Q: What is the target, and where does the binder sit?

A: It is a Microbacterium DNA mismatch repair protein, possibly just one domain. A nanobody is modelled against a set of strands and their connecting loops. Every structure and binding effect here comes from computation, not measurement.

Q: These are the starting sequences, numbered sequentially along each chain rather than by an antibody scheme.

Target: MSILMEGPPVSEAVRLLPVGAGLWRVLDAAGRALGHLATREDGARFAALRFHAASAGFREVGTFWSAAEAVECLRLSR

Nanobody: EVQLVESGGGLVQAGESLRLSCAASGSSSRIYIMGWYRQPPGKQREGVAAIFQNGLLEYAESVKGRFAISKANAKNTVYLQMNSLRPEDTAVYYCKVLTSRGEYWGQGTQVTVSS

In silico complex, binder last:
Amino acid sequence: MSILMEGPPVSEAVRLLPVGAGLWRVLDAAGRALGHLATREDGARFAALRFHAASAGFREVGTFWSAAEAVECLRLSR
Amino acid sequence: EVQLVESGGGLVQAGESLRLSCAASGSSSRIYIMGWYRQPPGKQREGVAAIFQNGLLEYAESVKGRFAISKANAKNTVYLQMNSLRPEDTAVYYCKVLTSRGEYWGQGTQVTVSS
Repeated sequence: MSILMEGPPVSEAVRLLPVGAGLWRVLDAAGRALGHLATREDGARFAALRFHAASAGFREVGTFWSAAEAVECLRLSR
Repeated sequence: EVQLVESGGGLVQAGESLRLSCAASGSSSRIYIMGWYRQPPGKQREGVAAIFQNGLLEYAESVKGRFAISKANAKNTVYLQMNSLRPEDTAVYYCKVLTSRGEYWGQGTQVTVSS
């Protein structure tokens, strides 16, 4: 029996690393960070967060009804 | 709605230090990232330092080794210790937080470093 303990369902092409309450680092298959996934205040939606390590910049890039959509946003906006 | 109040800016000579603070008040929203941006005269706003909910720290390359970000979770307050200041660090420094309800910016505090 396989129980997913790393967060909401997303594509097999990425991994979610919990890094706080309602906050996950999104990693690609090679272990590179694509950004972060966070829950919205309403408990139903997810935010896609971009982080730029060279400048320490961070921003929300979108809010989505599913974690998979939020992760896809991070993948496509790279 | 979250309100951010920055303090600690001022005029200093090159090589001196300043400590900025930013207190978040209002909503009890979950805070995911707290950090600092700056806007040098005539330039675009740029990131400086960030601290994640789990304590992970990140710095812009130009400030690594000179600046230190920290937070006091009980007070929802983030700090920026700025050491070995240079004239190019002159900017308006802005606090930013990213929360479960969105992004919020402070009004900014001026830091001026004279040679």

Each candidate mutates the working design, the best nanobody so far. What does R30K+Y32V do?

A: In CDR1, R30 hydrogen-bonds to the target's A21 backbone. Y32 lies against target G22, L23 and A38 and hydrogen-bonds to T39. The candidate is far inferior by the score, with no reliable pose. Valine probably cannot span tyrosine's site, though lysine may contribute.

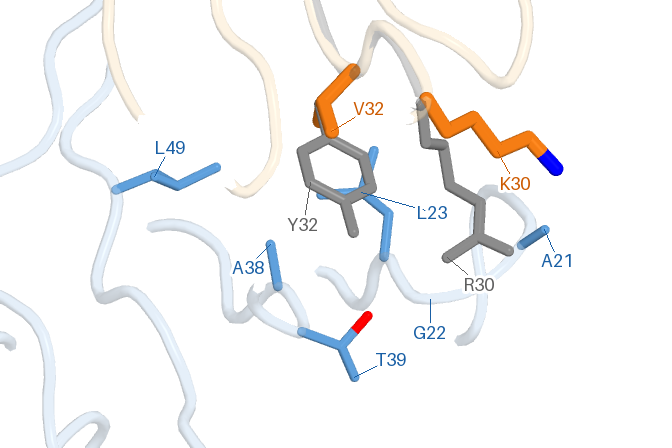
R30K+Y32V overlaid on the earlier pose near target A21, L23 and T39, with old side chains gray, new ones orange and target residues blue. In every panel, a dashed line is a polar contact in that particular model; the description keeps to bonds found in a majority of the models.

Q: And Y32F+E58F?

A: Y32 has its bonds to target T39, while E58 in CDR2 rests on target F51. By the score this is far inferior, and its placement is uncertain. Phenylalanine keeps Y32's ring but lacks the hydroxyl, a plausible cost that cannot be separated from E58F.

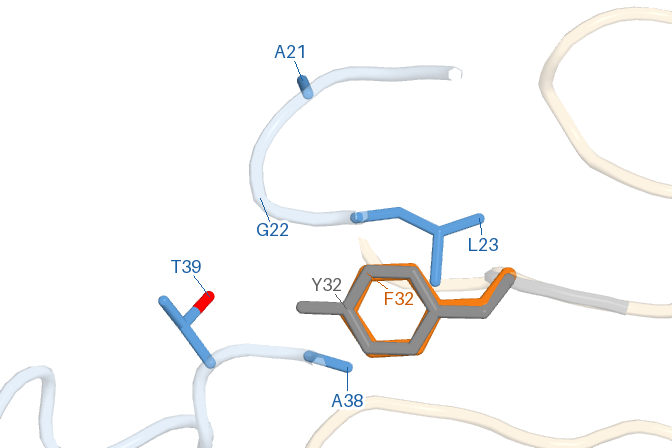
Y32F overlaid on the earlier pose beside target L23, A38 and T39.

Q: What about L56R+E103L?

A: L56 grazes target R25. E103, in CDR3, contacts target R59 and E60, hydrogen-bonding to the latter's backbone. The result is far inferior, without a dependable pose. Leucine cannot make that side-chain bond, and arginine may repel target R25.

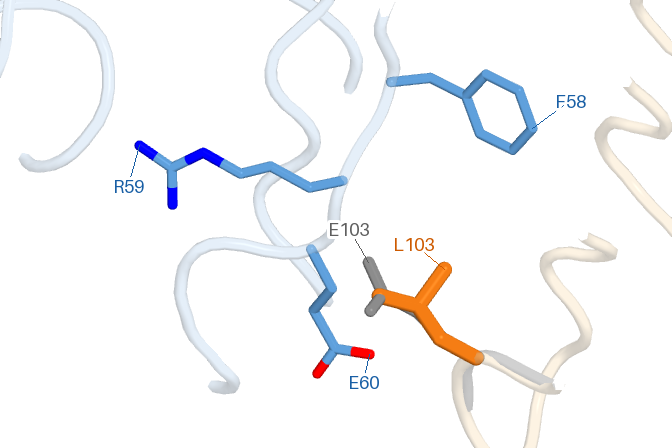
E103L overlaid on the earlier pose near target R59 and E60.

Q: How does Y32L+E103S fare?

A: These residues hydrogen-bond to target T39 and E60, respectively. The score rates the pair far inferior, and no convincing complex emerges. Leucine has no polar tip, and serine may be too short to replace glutamate.

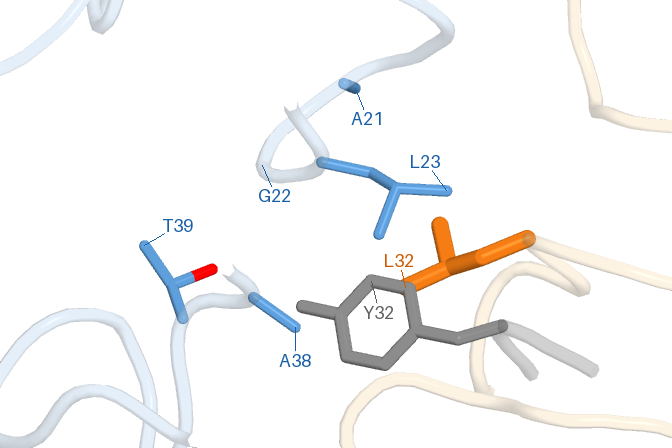
Y32L beside target L23, A38 and T39.

Q: And T99V+E103G?

A: T99 has no consistent target contact, whereas E103 lies along target R59 and E60. This candidate is far inferior, its position unresolved. Glycine removes a contacting side chain and may loosen CDR3, although valine could also matter.

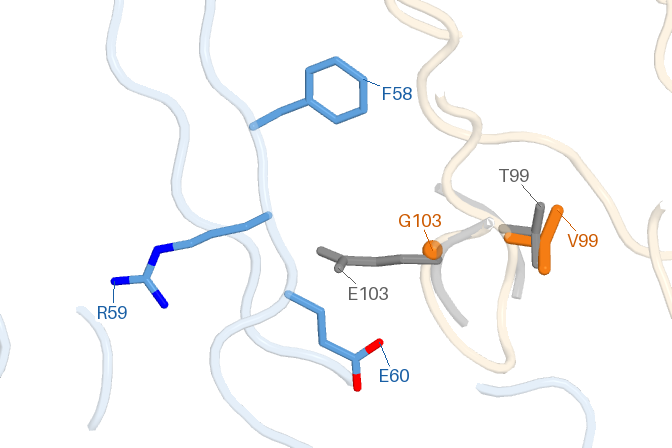
T99V+E103G overlaid on the earlier pose near target F58, R59 and E60.

Q: What happens with K96M+S100H?

A: K96 touches target F58 and hydrogen-bonds to its backbone. S100 bonds to target R40 and E41. The outcome is far inferior by the score, with no trustworthy pose. Methionine lacks lysine's donor group, and histidine may crowd the target loop.

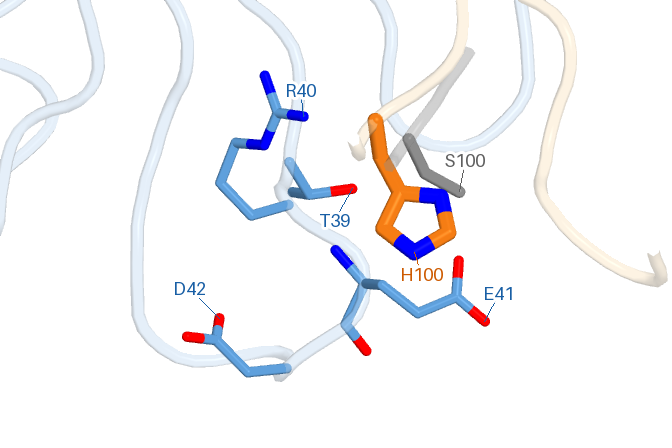
S100H overlaid on the earlier pose beside target R40 and E41.

Q: What about G35Y+Y59Q?

A: G35 just brushes target F58, and Y59 skims target A53, A54 and A56. Together the mutations are far inferior, leaving the docking uncertain. Such light contacts explain little, but tyrosine may not fit in glycine's space.

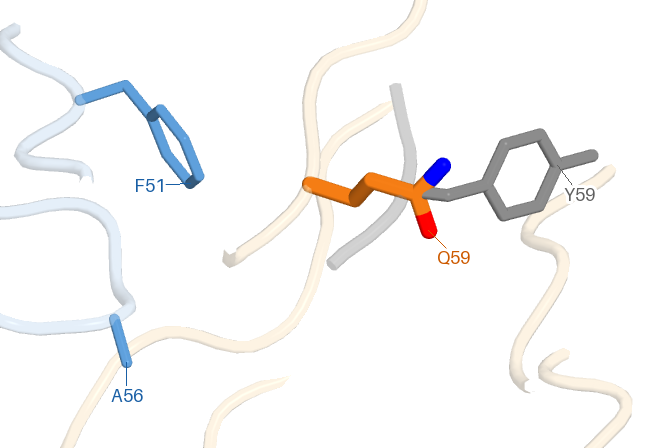
Y59Q near target F51 and A56.

Q: And Y32W+T99Q?

A: Y32 spans target G22 to T39 in the fold, while T99 has no regular partner. The score finds this far inferior, with no settled pose. Tryptophan is aromatic and can donate a hydrogen bond, but its geometry probably differs too much from tyrosine's. Glutamine's share is unknown.

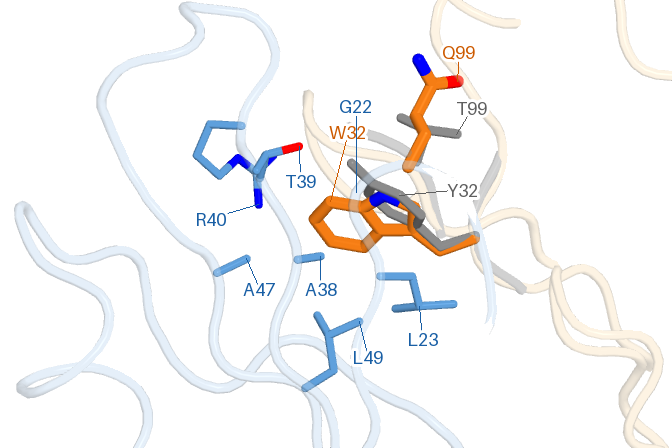
Y32W+T99Q overlaid on the earlier pose near target L23, T39 and R40.

Q: What does L56V+L98F do?

A: L56 grazes target R25, and L98 in CDR3 sits against target L49, F58 and R59. The candidate is superior by the score and becomes the working design. F98 keeps target L49 and F58, loses R59, and adds A38, A47 and E60. The ring plausibly fills this largely hydrophobic patch better. V56 still only grazes target R25, but neither mutation is tested alone.

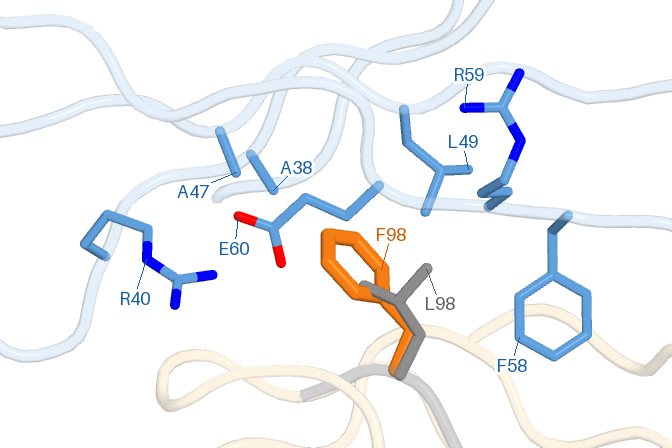
L98F among target A38, A47, L49, F58 and E60.

Q: And Q53L+E58Y?

A: Q53 touches target G20 and hydrogen-bonds to the A21 backbone. In the working design, E58 contacts target F51 and forms a salt bridge with R25. This pair is far inferior, with no credible placement. Both polar interactions would be forfeited, and either loss could matter.

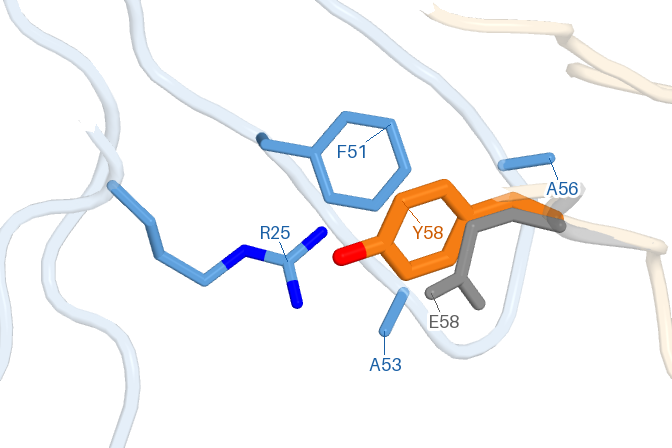
E58Y overlaid on the earlier pose near target R25, F51, A53 and A56.

Q: What about N54D+E58Y?

A: N54 rests on target V19, their backbones hydrogen-bonded, and E58 meets target R25 and F51. By the score this is superior, and both mutations join the working design. Y58 contacts target F51, A53 and A56, while D54 stays on V19 without the backbone bond. Binder R30 and V48 also lose hydrogen bonds. Broader ring packing may outweigh these losses and the missing salt bridge. Since both candidates carry E58Y, Q53L is the likelier culprit in the previous one, though N54D may help here.

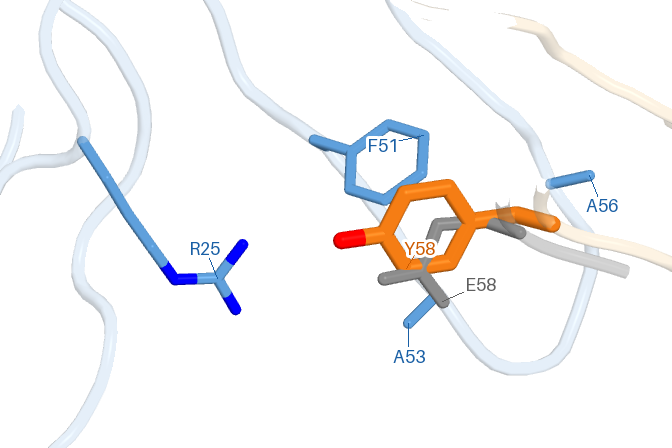
E58Y beside target R25, F51, A53 and A56.

Q: How does F52L+K96I fare?

A: F52 nestles against target L23, H36 and F51, and K96 bonds to the target's F58 backbone. The candidate comes out far inferior. L52 touches target H36 and F58, and I96 hardly reaches F58. Binder Y37 and E103 also lose packing, suggesting that the disruption spreads along the target's F58 strand.

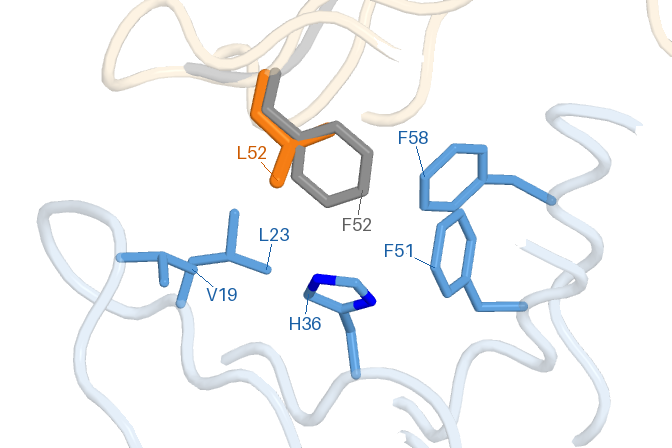
F52L among target L23, H36, F51 and F58.

Q: And A50L+T99Y?

A: A50 sits against target F58, and T99's backbone now bonds to target R40. The score ranks this far inferior. L50 contacts target F51 instead, Y99 has no lasting partner, and binder I33, Y58 and A60 each lose a contact. Extra bulk may shift the nanobody out of its close fit.

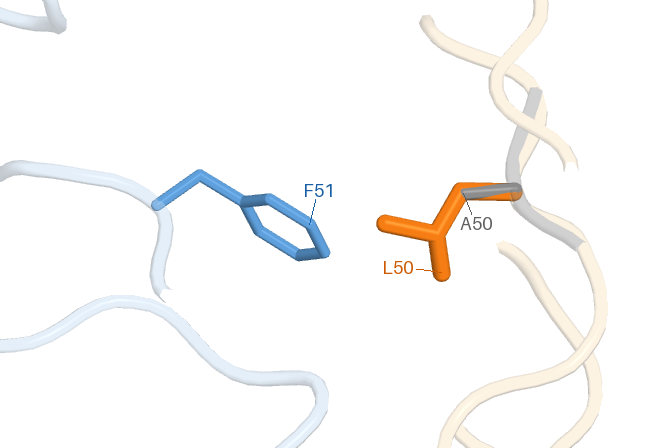
A50L near target F51, with the old binder overlaid on the new pose.

Q: What happens with F52P+S100A?

A: F52 contacts target L23, H36 and F51, while S100 hydrogen-bonds to target E41. The result is inferior by the score. P52 has no stable contact. A100 makes backbone bonds to target R40 and E41 but lacks serine's hydroxyl bond. New contacts from binder S29, A50 and D54 apparently do not compensate.

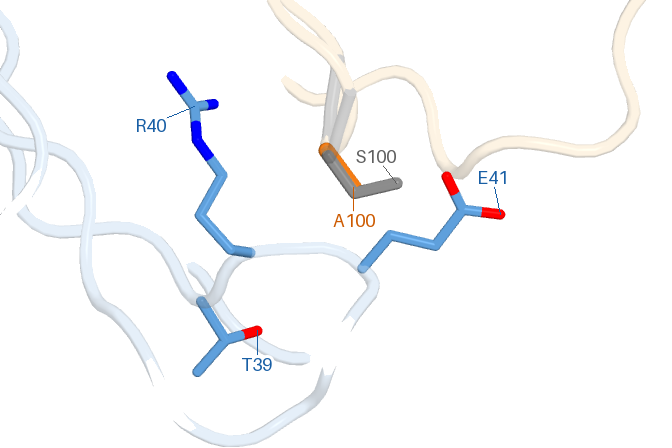
S100A beside target T39, R40 and E41.

Q: What about Y32N+G102R?

A: Y32 holds its packing and its bonds to target T39, and G102 is in marginal contact with target R40 and E60. This candidate is inferior. N32 touches only target L23, and R102 remains peripheral. Binder S29 and R30 gain hydrogen bonds, while S100, R101 and E103 lose contacts. Asparagine is polar but probably too short to stand in for tyrosine.

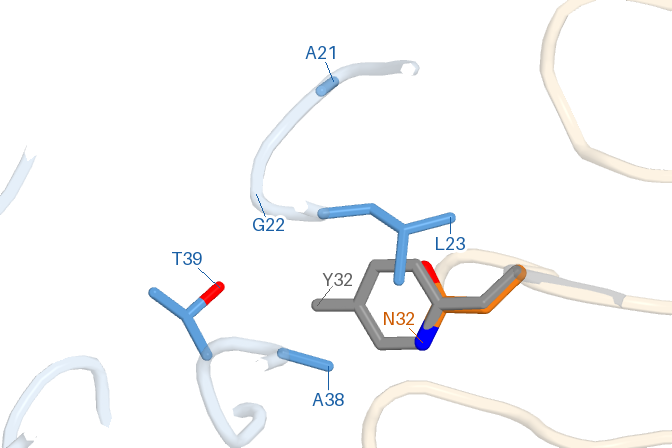
Y32N near target L23, A38 and T39.

Q: And A50F+F52A?

A: A50 meets target F58, and F52 meets target L23, H36 and F51. By the score, the swap is far inferior. F50 still touches target F58, but A52 loses steady contact, and binder Y37 slips from target F58 to G57. A ring at position 50 apparently cannot replace the one at 52.

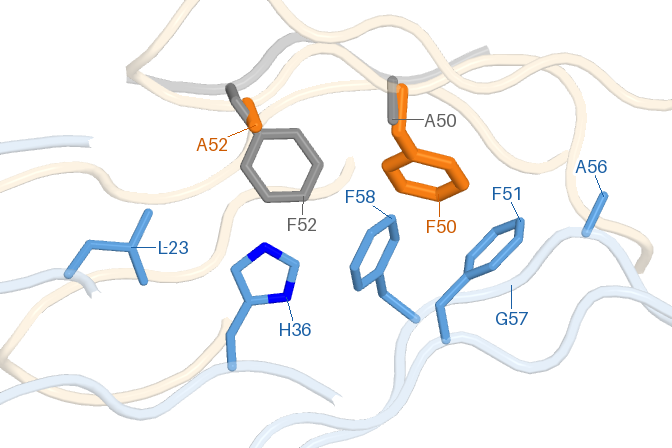
A50F+F52A among target L23, H36, F51 and F58.

Q: What does Y58I+F98W do?

A: Y58 covers target F51, A53 and A56, while F98 occupies the patch around target L49 and F58. The pair is inferior by the score. I58 keeps the same partners, and W98 adds target H36 and a hydrogen bond to E60. These contacts do not explain the decline, though a poorer shape fit might.

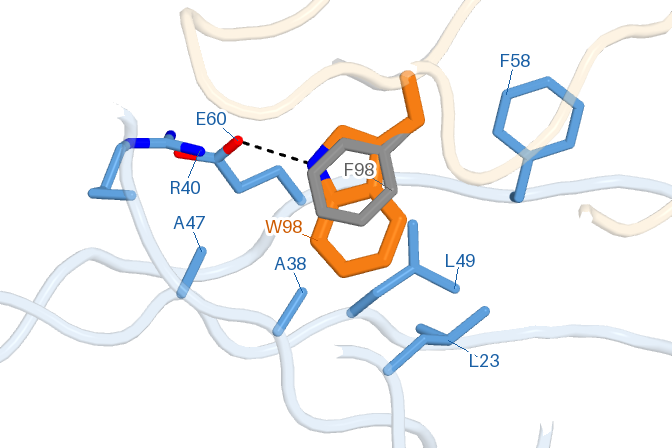
F98W among target A38, A47, L49, F58 and E60.

Q: Which design is best overall?

A: The one carrying N54D+L56V+E58Y+L98F. It is far superior to the start by the score, and its predicted interface is confident.

Its sequence: EVQLVESGGGLVQAGESLRLSCAASGSSSRIYIMGWYRQPPGKQREGVAAIFQDGVLYYAESVKGRFAISKANAKNTVYLQMNSLRPEDTAVYYCKVFTSRGEYWGQGTQVTVSS

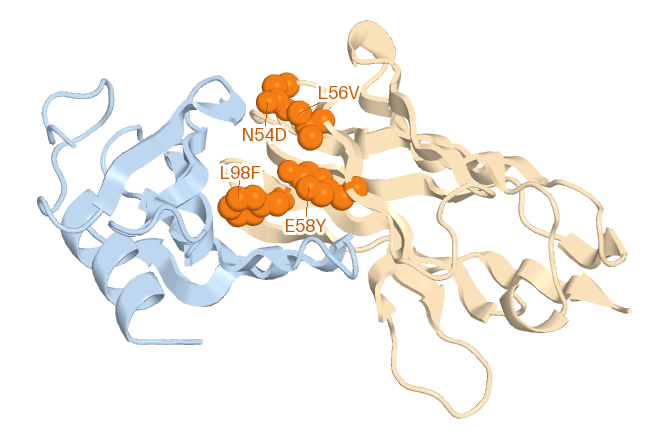
The final complex, with the target pale blue, the binder pale orange and mutated side chains as orange spheres.

Q: What does this target want from a binder?

A: The predictions favor aromatic packing bordered by hydrogen bonds. On the binder, that means F98 over target A38, A47, L49 and F58; F52 against target L23, H36 and F51; and Y58 over target F51, A53 and A56. Position 32 seems to need tyrosine, whose ring packs while its hydroxyl can reach target T39.

The favored polar contacts are binder Q53 to the target's A21 backbone, Y37 and K96 to its F58 backbone, and E103 to its E60 backbone. Binder S100 and R101 pair with target E41 through a hydrogen bond and a salt bridge.

The predictions argue against bulk at binder positions 35 and 50, tryptophan at 32 or 98, removing the ring at 52, and stripping the polar groups from 53, 96, 100 or 103. Because the mutations come in pairs, each single-position preference remains an inference.